# Reshaping a minibinder for a pyrroline-5-carboxylate reductase domain

The target is the pyrroline-5-carboxylate reductase catalytic N-terminal domain-containing protein from Actinomycetes.

Target sequence: MRIGILGAGNMAHGLGGLWAKAGHEIKLSHRGEFAEAAAFGDVILLAVLAEGVPDVLRTVDLAGKVLIDCTNSVVPGEWTVGVSMAHRVAELAPKARVVKAFNLCHESVWRDDPRKLVPICGDDPEALEIVKSLVTGIGCTPADAGPLSRAAILEATAAFVIGLSVSGFDPREALDG

Starting minibinder: SKRERAERILARAAKLGFTPESVFFSLRTSVGPYEDIETFDDFMDFLMNSEMTEDEHIALFLMMP

Folding the sequences together gives this model.
Amino acid sequence: MRIGILGAGNMAHGLGGLWAKAGHEIKLSHRGEFAEAAAFGDVILLAVLAEGVPDVLRTVDLAGKVLIDCTNSVVPGEWTVGVSMAHRVAELAPKARVVKAFNLCHESVWRDDPRKLVPICGDDPEALEIVKSLVTGIGCTPADAGPLSRAAILEATAAFVIGLSVSGFDPREALDG
Amino acid sequence: SKRERAERILARAAKLGFTPESVFFSLRTSVGPYEDIETFDDFMDFLMNSEMTEDEHIALFLMMP
């Protein structure tokens, strides 16, 4: 598939690299290049800091695209969720088919055979199947985690993990398994 | 000192699997309030002089795409 990436950081290179190895066509983008990446891709990865999302989304046309939101918004010092990013992204790109995915692991995971369970939230069944195929294509296991409204639970999970990690705990110790 | 603070932040980041170069790259390529970090010296100045706590810096690194 053609995958445009809004961003050129470590997450963009990690997932982009894994998808390229799986046979997908990848176009990363820096500032000034977002429109070209958006036009290139049928699937778009939003890989910028949460604070940059409004500016990026105002500069691109994502109508009909599958839009993967991997962003987190955490309130510094309180370690709580600031803004529901999936909700904010859906408001800013109302004609995109938004899917929440890839927000629970640090970017370094997406380098070399990650073998992760990837929870996925979204409202469009075709967009969900496309993202599930992208997850299986990099050797990971997709998990349908419900409608886009449940992305807030994934974002809260990320904030919880971040808070524990900052305090020096291993968040995996707090869960069954 | 301010440099010792920056070194502590980087040491904590290293325990979580970050290198200074990977964090600098993420900030330099970001879209958001850190877009004026262009050189590694700018990055070190950011770590030394920001109003963020050390914990807040670590959380930022954990959130970077």

The structures and binding effects here are model predictions, and experiments might show something different.

## Helix 2 and the target's Ala8–Asn10 stretch

The first variant is p.Ser26Asp + p.Thr29Glu, both in the binder's helix 2. Ser26 hydrogen-bonds to the target's Asn10, and Thr29 rests against the target's Ala8. Predicted binding improves, making this the running best. Asp26 bonds to both the side chain and backbone of target Asn10, despite the like charge of target Glu107 nearby. Glu29 keeps the Ala8 contact and adds a hydrogen bond to target His30. Carboxylates are good hydrogen-bond acceptors, which may explain the gain, though either change could be responsible.

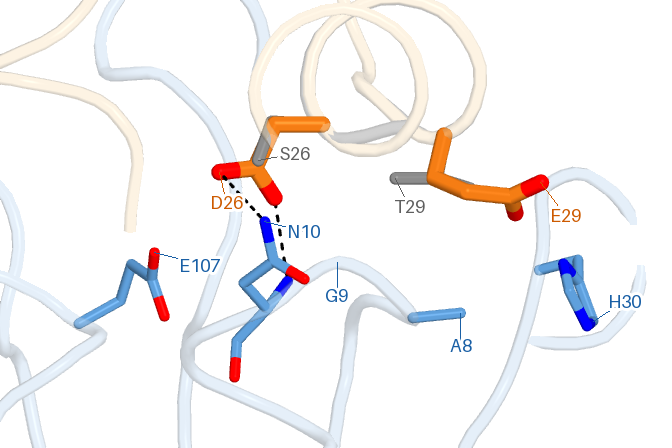
Changes p.Ser26Asp and p.Thr29Glu, with old side chains in gray, new ones in orange, and target Ala8, Asn10, His30 and Glu107 in blue. Here and below, any dashes link polar atoms that lie close in one sampled model; the description keeps to bonds found in a majority of the models.

Next comes p.Glu29Gly + p.Leu60Met + p.Pro65Gly. Glu29 holds the new bond to target His30, Leu60 in helix 4 touches target Leu49, and the terminal Pro65 lies against target Ala47, Val48 and Leu49. The modelled interaction loses a great deal of strength against the running best, and the changes are dropped. The binder can no longer be placed reliably on the target. The glycines remove contacting side chains and add flexibility, a plausible cause, but no single change can be blamed.

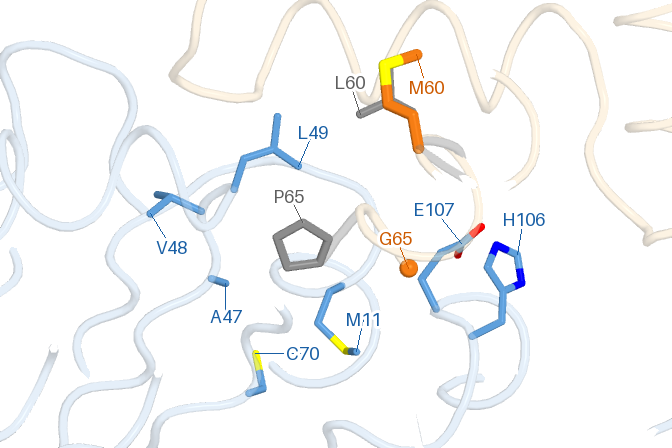
Changes p.Pro65Gly and p.Leu60Met, overlaid on the earlier design's pose, near target Met11, Ala47, Val48 and Leu49.

In p.Phe25Tyr + p.Glu29Lys, both changes fall in helix 2. Phe25 covers the target's Gly9, Asn10 and His13, while Glu29 meets its Ala8 and His30. The result is a predicted loss of binding, so the running best stays. Tyr25 gains a hydrogen bond to the backbone of target Ala8 but leaves His13, and Lys29 touches target His30 without bonding to it. Trading an acceptor for a positive charge at position 29 may cost more than the new hydroxyl earns.

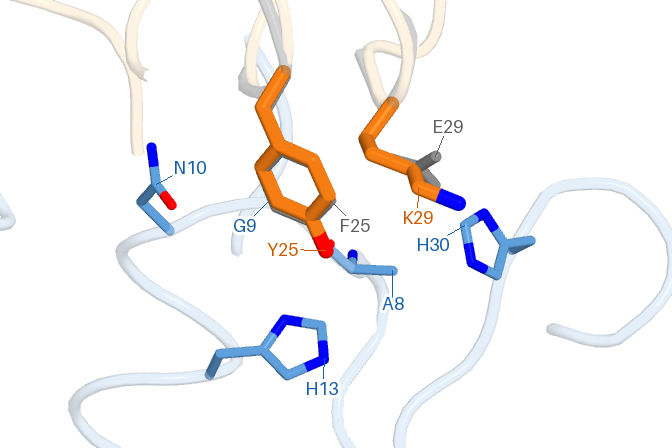
Changes p.Phe25Tyr and p.Glu29Lys beside target Ala8, Gly9, Asn10, His13 and His30.

The change p.Asp26Pro replaces the binder's hydrogen-bonding partner for target Asn10. Computed affinity moves downward, and Asp26 is kept. Pro26 only leans on target Gly9. The binder's Pro65 picks up a backbone bond to Asn10, but Phe25 slips off target Gly9 and His13, and Glu29 off target Ala8. Proline cannot replace the carboxylate's bonds and probably distorts the helix too.

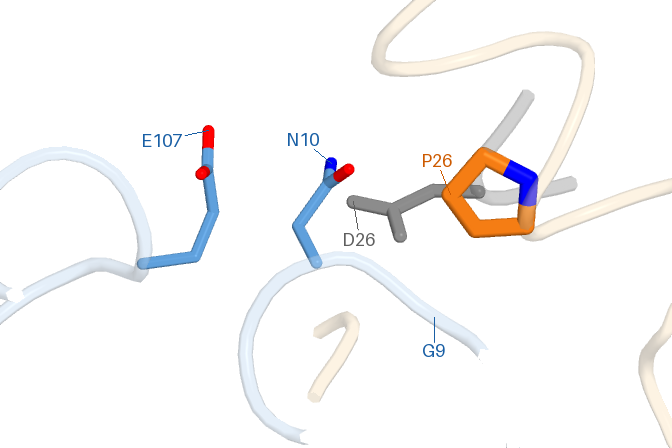
Change p.Asp26Pro with target Gly9, Asn10 and Glu107.

## The binder's loops and the target's Arg31 and Leu49

The variant p.Ser30Pro + p.Ile58Thr alters separate regions. Ser30, in the loop after helix 2, makes a backbone hydrogen bond to target Arg31, and Ile58 in helix 4 sits against target Val166. Predicted binding suffers badly, and neither change is kept. No convincing bound arrangement emerges. Proline may force the loop out of shape, and threonine offers valine a smaller, more polar neighbor, so either could be the cause.

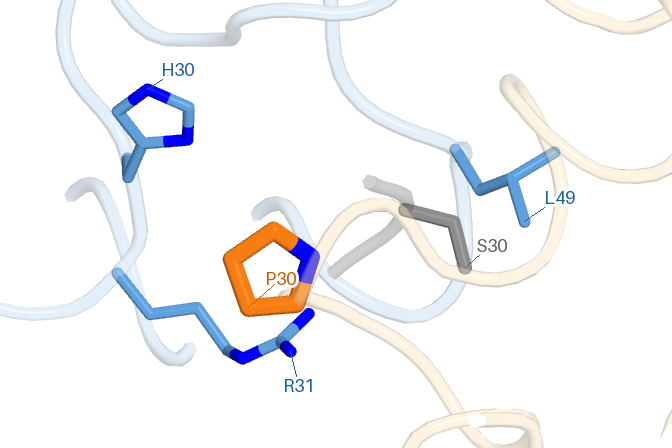
Change p.Ser30Pro, overlaid on the earlier design's pose, with target His30, Arg31 and Leu49.

Near the binder's C terminus, p.Met64Ile swaps a residue that touches target Leu49. The modelled interaction keeps about the strength of the running best, which stays in place. Ile64 meets the same leucine, suggesting that this contact needs a hydrophobic partner but is not particular about its shape.

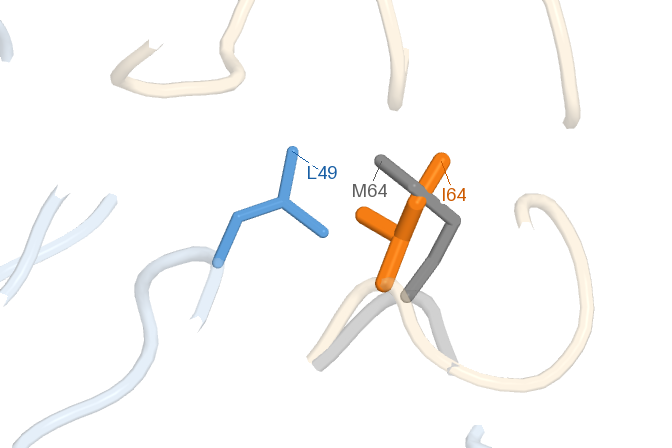
Change p.Met64Ile next to target Leu49.

At p.Arg28Ser, the outgoing residue is a helix 2 arginine that only grazes target Arg31. The predicted result is a gain in binding, and this variant becomes the running best. Ser28 hydrogen-bonds to Arg31 through its backbone, and the binder's Pro33 gains contact with target Glu51. Since the new bond doesn't use the serine side chain, the benefit probably comes from removing a bulky positive group near another arginine.

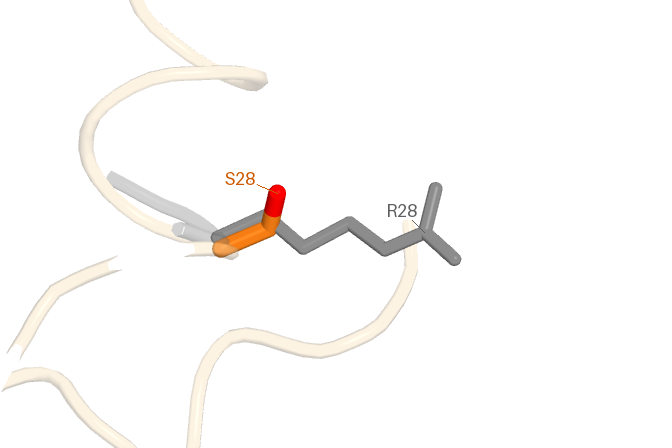
Change p.Arg28Ser, with no target residue near enough to be drawn.

## Target Asn10 and the helix 4 face

With p.Asp26Arg, the charge reverses on the binder residue that bonds to target Asn10 and sits near target Glu107. Computed affinity falls steeply, so Asp26 stays. The model finds no dependable placement for the binder. Pairing an arginine with Glu107 looks attractive on paper, but the long side chain likely fits poorly here, and it cannot accept hydrogen bonds as aspartate does.

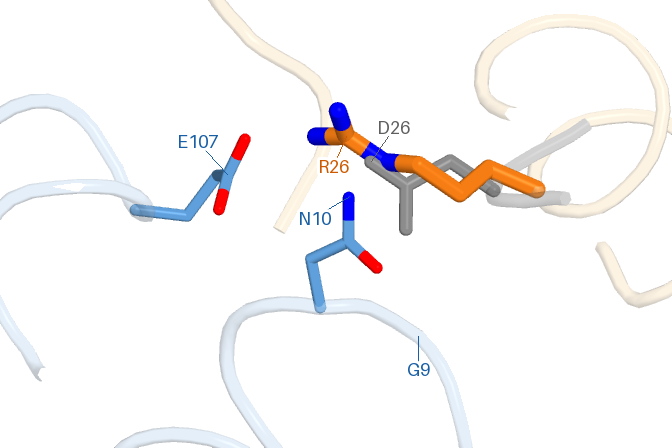
Change p.Asp26Arg with target Gly9, Asn10 and Glu107.

The pair p.Ile58Leu + p.Met64Leu changes the binder's contacts with target Val166 and Leu49, respectively. Predicted binding is essentially unaffected, and the running best is unchanged. Each leucine keeps its predecessor's partner, as might be expected of conservative hydrophobic swaps. Elsewhere, binder Leu16 reaches target Ser165, Phe25 touches target Asn10, and Pro65 forms a backbone bond with target Met11, all without a clear payoff.

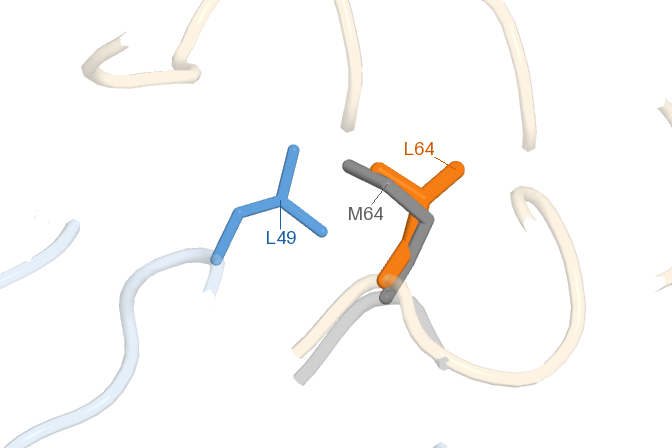
Change p.Met64Leu next to target Leu49.

The change p.Asp26Gly removes the side chain that bonds to target Asn10 altogether. The modelled interaction weakens against the running best, and the variant is set aside. Gly26 hardly reaches Asn10. The binder's Ser28 loses its bond to target Arg31 and the following loop rearranges its contacts, while Phe18 now touches target Glu107. Any relief from the like charge seems to be worth less than the Asn10 bonds, and glycine may also loosen the helix.

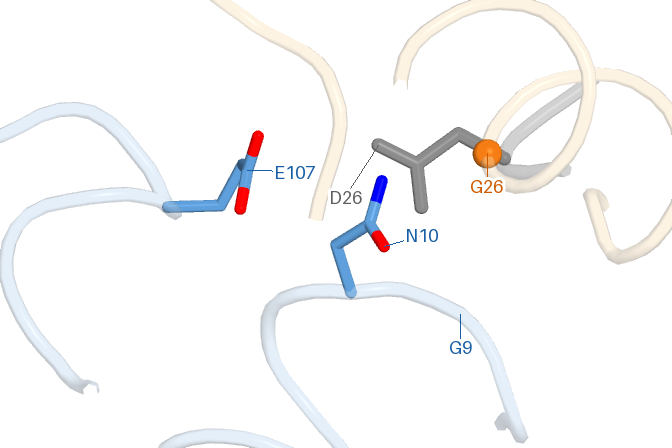
Change p.Asp26Gly with target Gly9, Asn10 and Glu107.

In p.Asp26Glu, the carboxylate that engages target Asn10 moves one methylene farther from the binder's backbone. The result is a large predicted loss of binding, and Asp26 again stays. Yet Glu26 still bonds to the side chain and backbone of Asn10, and it also touches target Gly9. The contacts don't explain the drop. One possibility is that the longer side chain makes those bonds only with strain, which would mean that length matters here as well as charge.

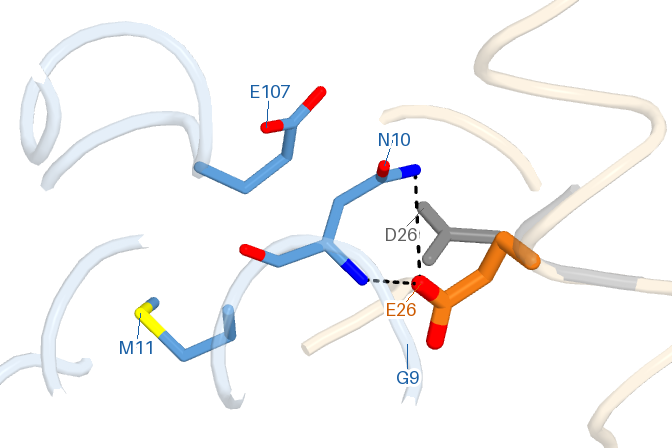
Change p.Asp26Glu with target Gly9, Asn10, Met11 and Glu107.

## The surfaces at target Gly9, His106 and Val166

The variant p.Phe18Trp + p.Phe25Thr replaces a loop phenylalanine lying against target His106 and the helix 2 phenylalanine over target Gly9 and His13. Computed affinity moves sharply downward, and both changes are discarded. Trp18 keeps the His106 contact and adds a hydrogen bond to it, but Thr25 merely brushes target Asn10. Uncovering Gly9 is a likely cost, since a glycine leaves flat, open backbone that suits a ring. The bulk of tryptophan could also contribute.

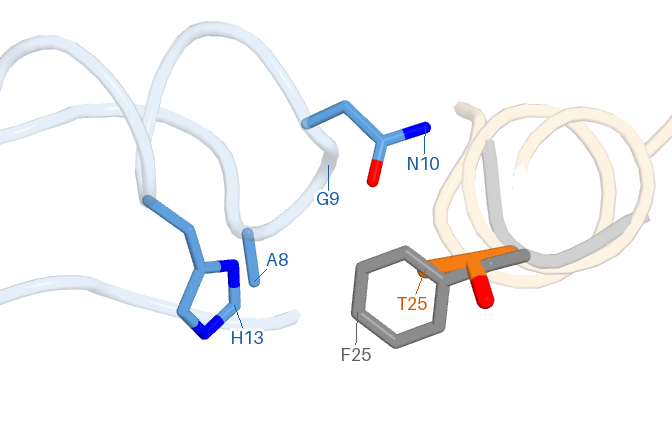
Change p.Phe25Thr beside target Ala8, Gly9, Asn10 and His13.

Next is p.Phe25Asp + p.Leu62Phe. Phe25 still covers target Gly9 and His13, and Leu62 in helix 4 touches target Ile162. Predicted binding suffers, leaving the running best as it is. Phe62 spreads across target Ile162, Ser165 and Val166, whereas Asp25 makes no lasting contact with the target. This again suggests that position 25 needs a ring, and it leaves the effect of Phe62 alone unknown.

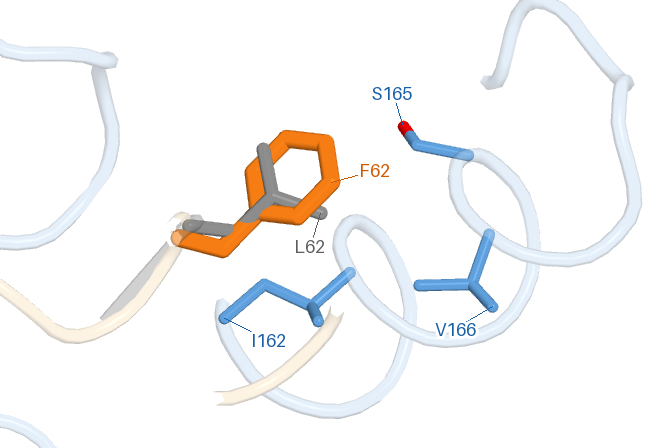
Change p.Leu62Phe against target Ile162, Ser165 and Val166.

The changes p.Phe18Met + p.Phe25His + p.Met64Leu act on the binder's contacts with target His106, with Gly9 and His13, and with Leu49, in that order. The modelled interaction gains strength over the running best, and all three are carried forward. Met18 and Leu64 keep the old partners. His25 stays over Gly9 and hydrogen-bonds to the backbone of target Ala8, while the binder's Pro65 makes backbone bonds with target Asn10 and Met11. A compact ring that also donates a hydrogen bond plausibly suits this spot. Still, Tyr25 makes the same bond in a losing variant, and His25 is never tested alone.

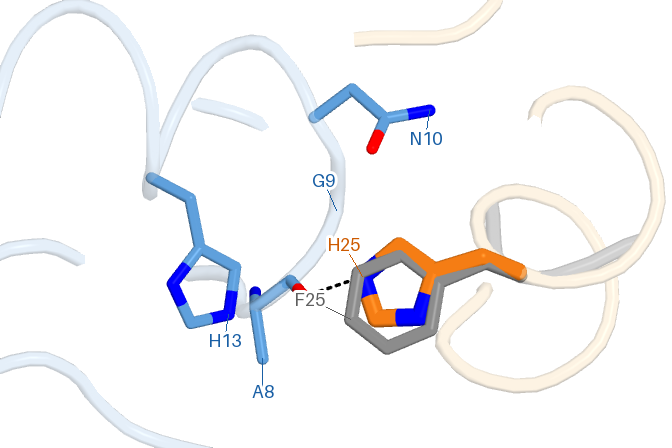
Change p.Phe25His beside target Ala8, Gly9, Asn10 and His13.

In helix 4, p.His57Ile + p.Ile58Leu changes a histidine with no stable target contact and the isoleucine against target Val166. The result is a predicted gain in binding, and the variant becomes the running best. Ile57 stays clear of the target, Leu58 keeps Val166, and binder Leu16 touches target Ser165. That contact also appears in the earlier Leu58 variant, which gains nothing, so the contacts don't account for the improvement. The new residues may help by steadying the binder's own fold.

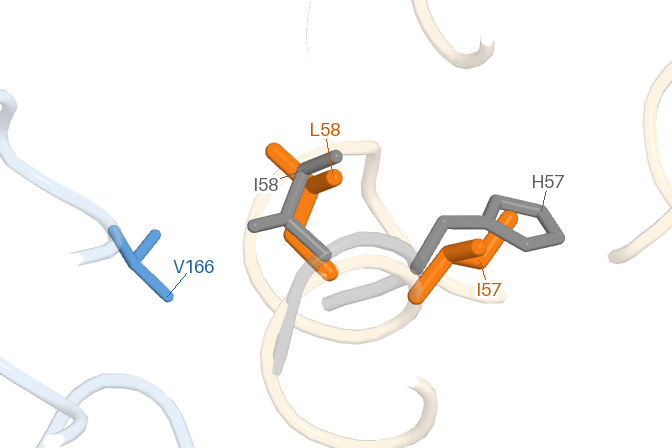
Changes p.His57Ile and p.Ile58Leu near target Val166.

## What this target wants from a binder

That last variant is the best overall. It is predicted to bind far better than the starting design, with a confidently modelled interface, and carries p.Phe18Met + p.Phe25His + p.Ser26Asp + p.Arg28Ser + p.Thr29Glu + p.His57Ile + p.Ile58Leu + p.Met64Leu.

Final minibinder: SKRERAERILARAAKLGMTPESVFHDLSESVGPYEDIETFDDFMDFLMNSEMTEDEILALFLMLP

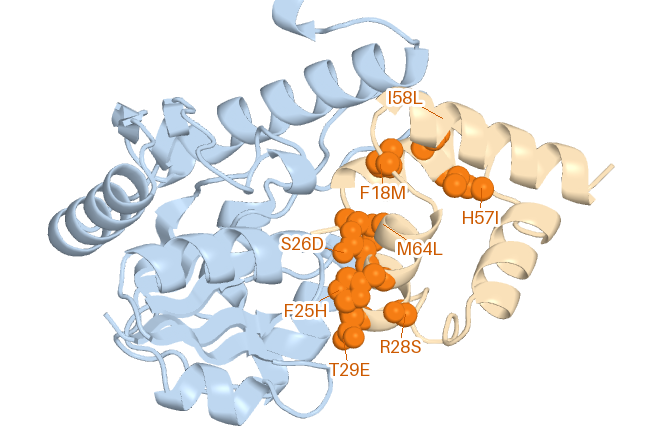
The final complex, with the target in pale blue, the binder in pale orange, and side chains that differ from the start as orange spheres.

The predictions favor a precise polar fit along the binder's helix 2. The clearest preference is for aspartate at position 26, bonding to target Asn10. Position 25 appears to want a ring over target Gly9, with histidine in the best design. Position 28 does better with serine than arginine near target Arg31, and glutamate at 29 supplies an acceptor for target His30.

The rest of the favored interface is largely hydrophobic. Binder Met18 meets target His106, and Val31 sits among target Phe34, Gly52 and Val56. Leu58, Leu62 and Met63 cover the target's Val166 and Ile162, while Leu60, Leu64 and Pro65 gather around its Leu49. Position 64 accepts methionine, isoleucine or leucine.

The predictions argue against proline, glycine, arginine and even glutamate at position 26. On weaker evidence, because these come in combinations, they also discourage small polar residues at 25 or 58, lysine at 29, glycine at 29 or 65, and proline at 30.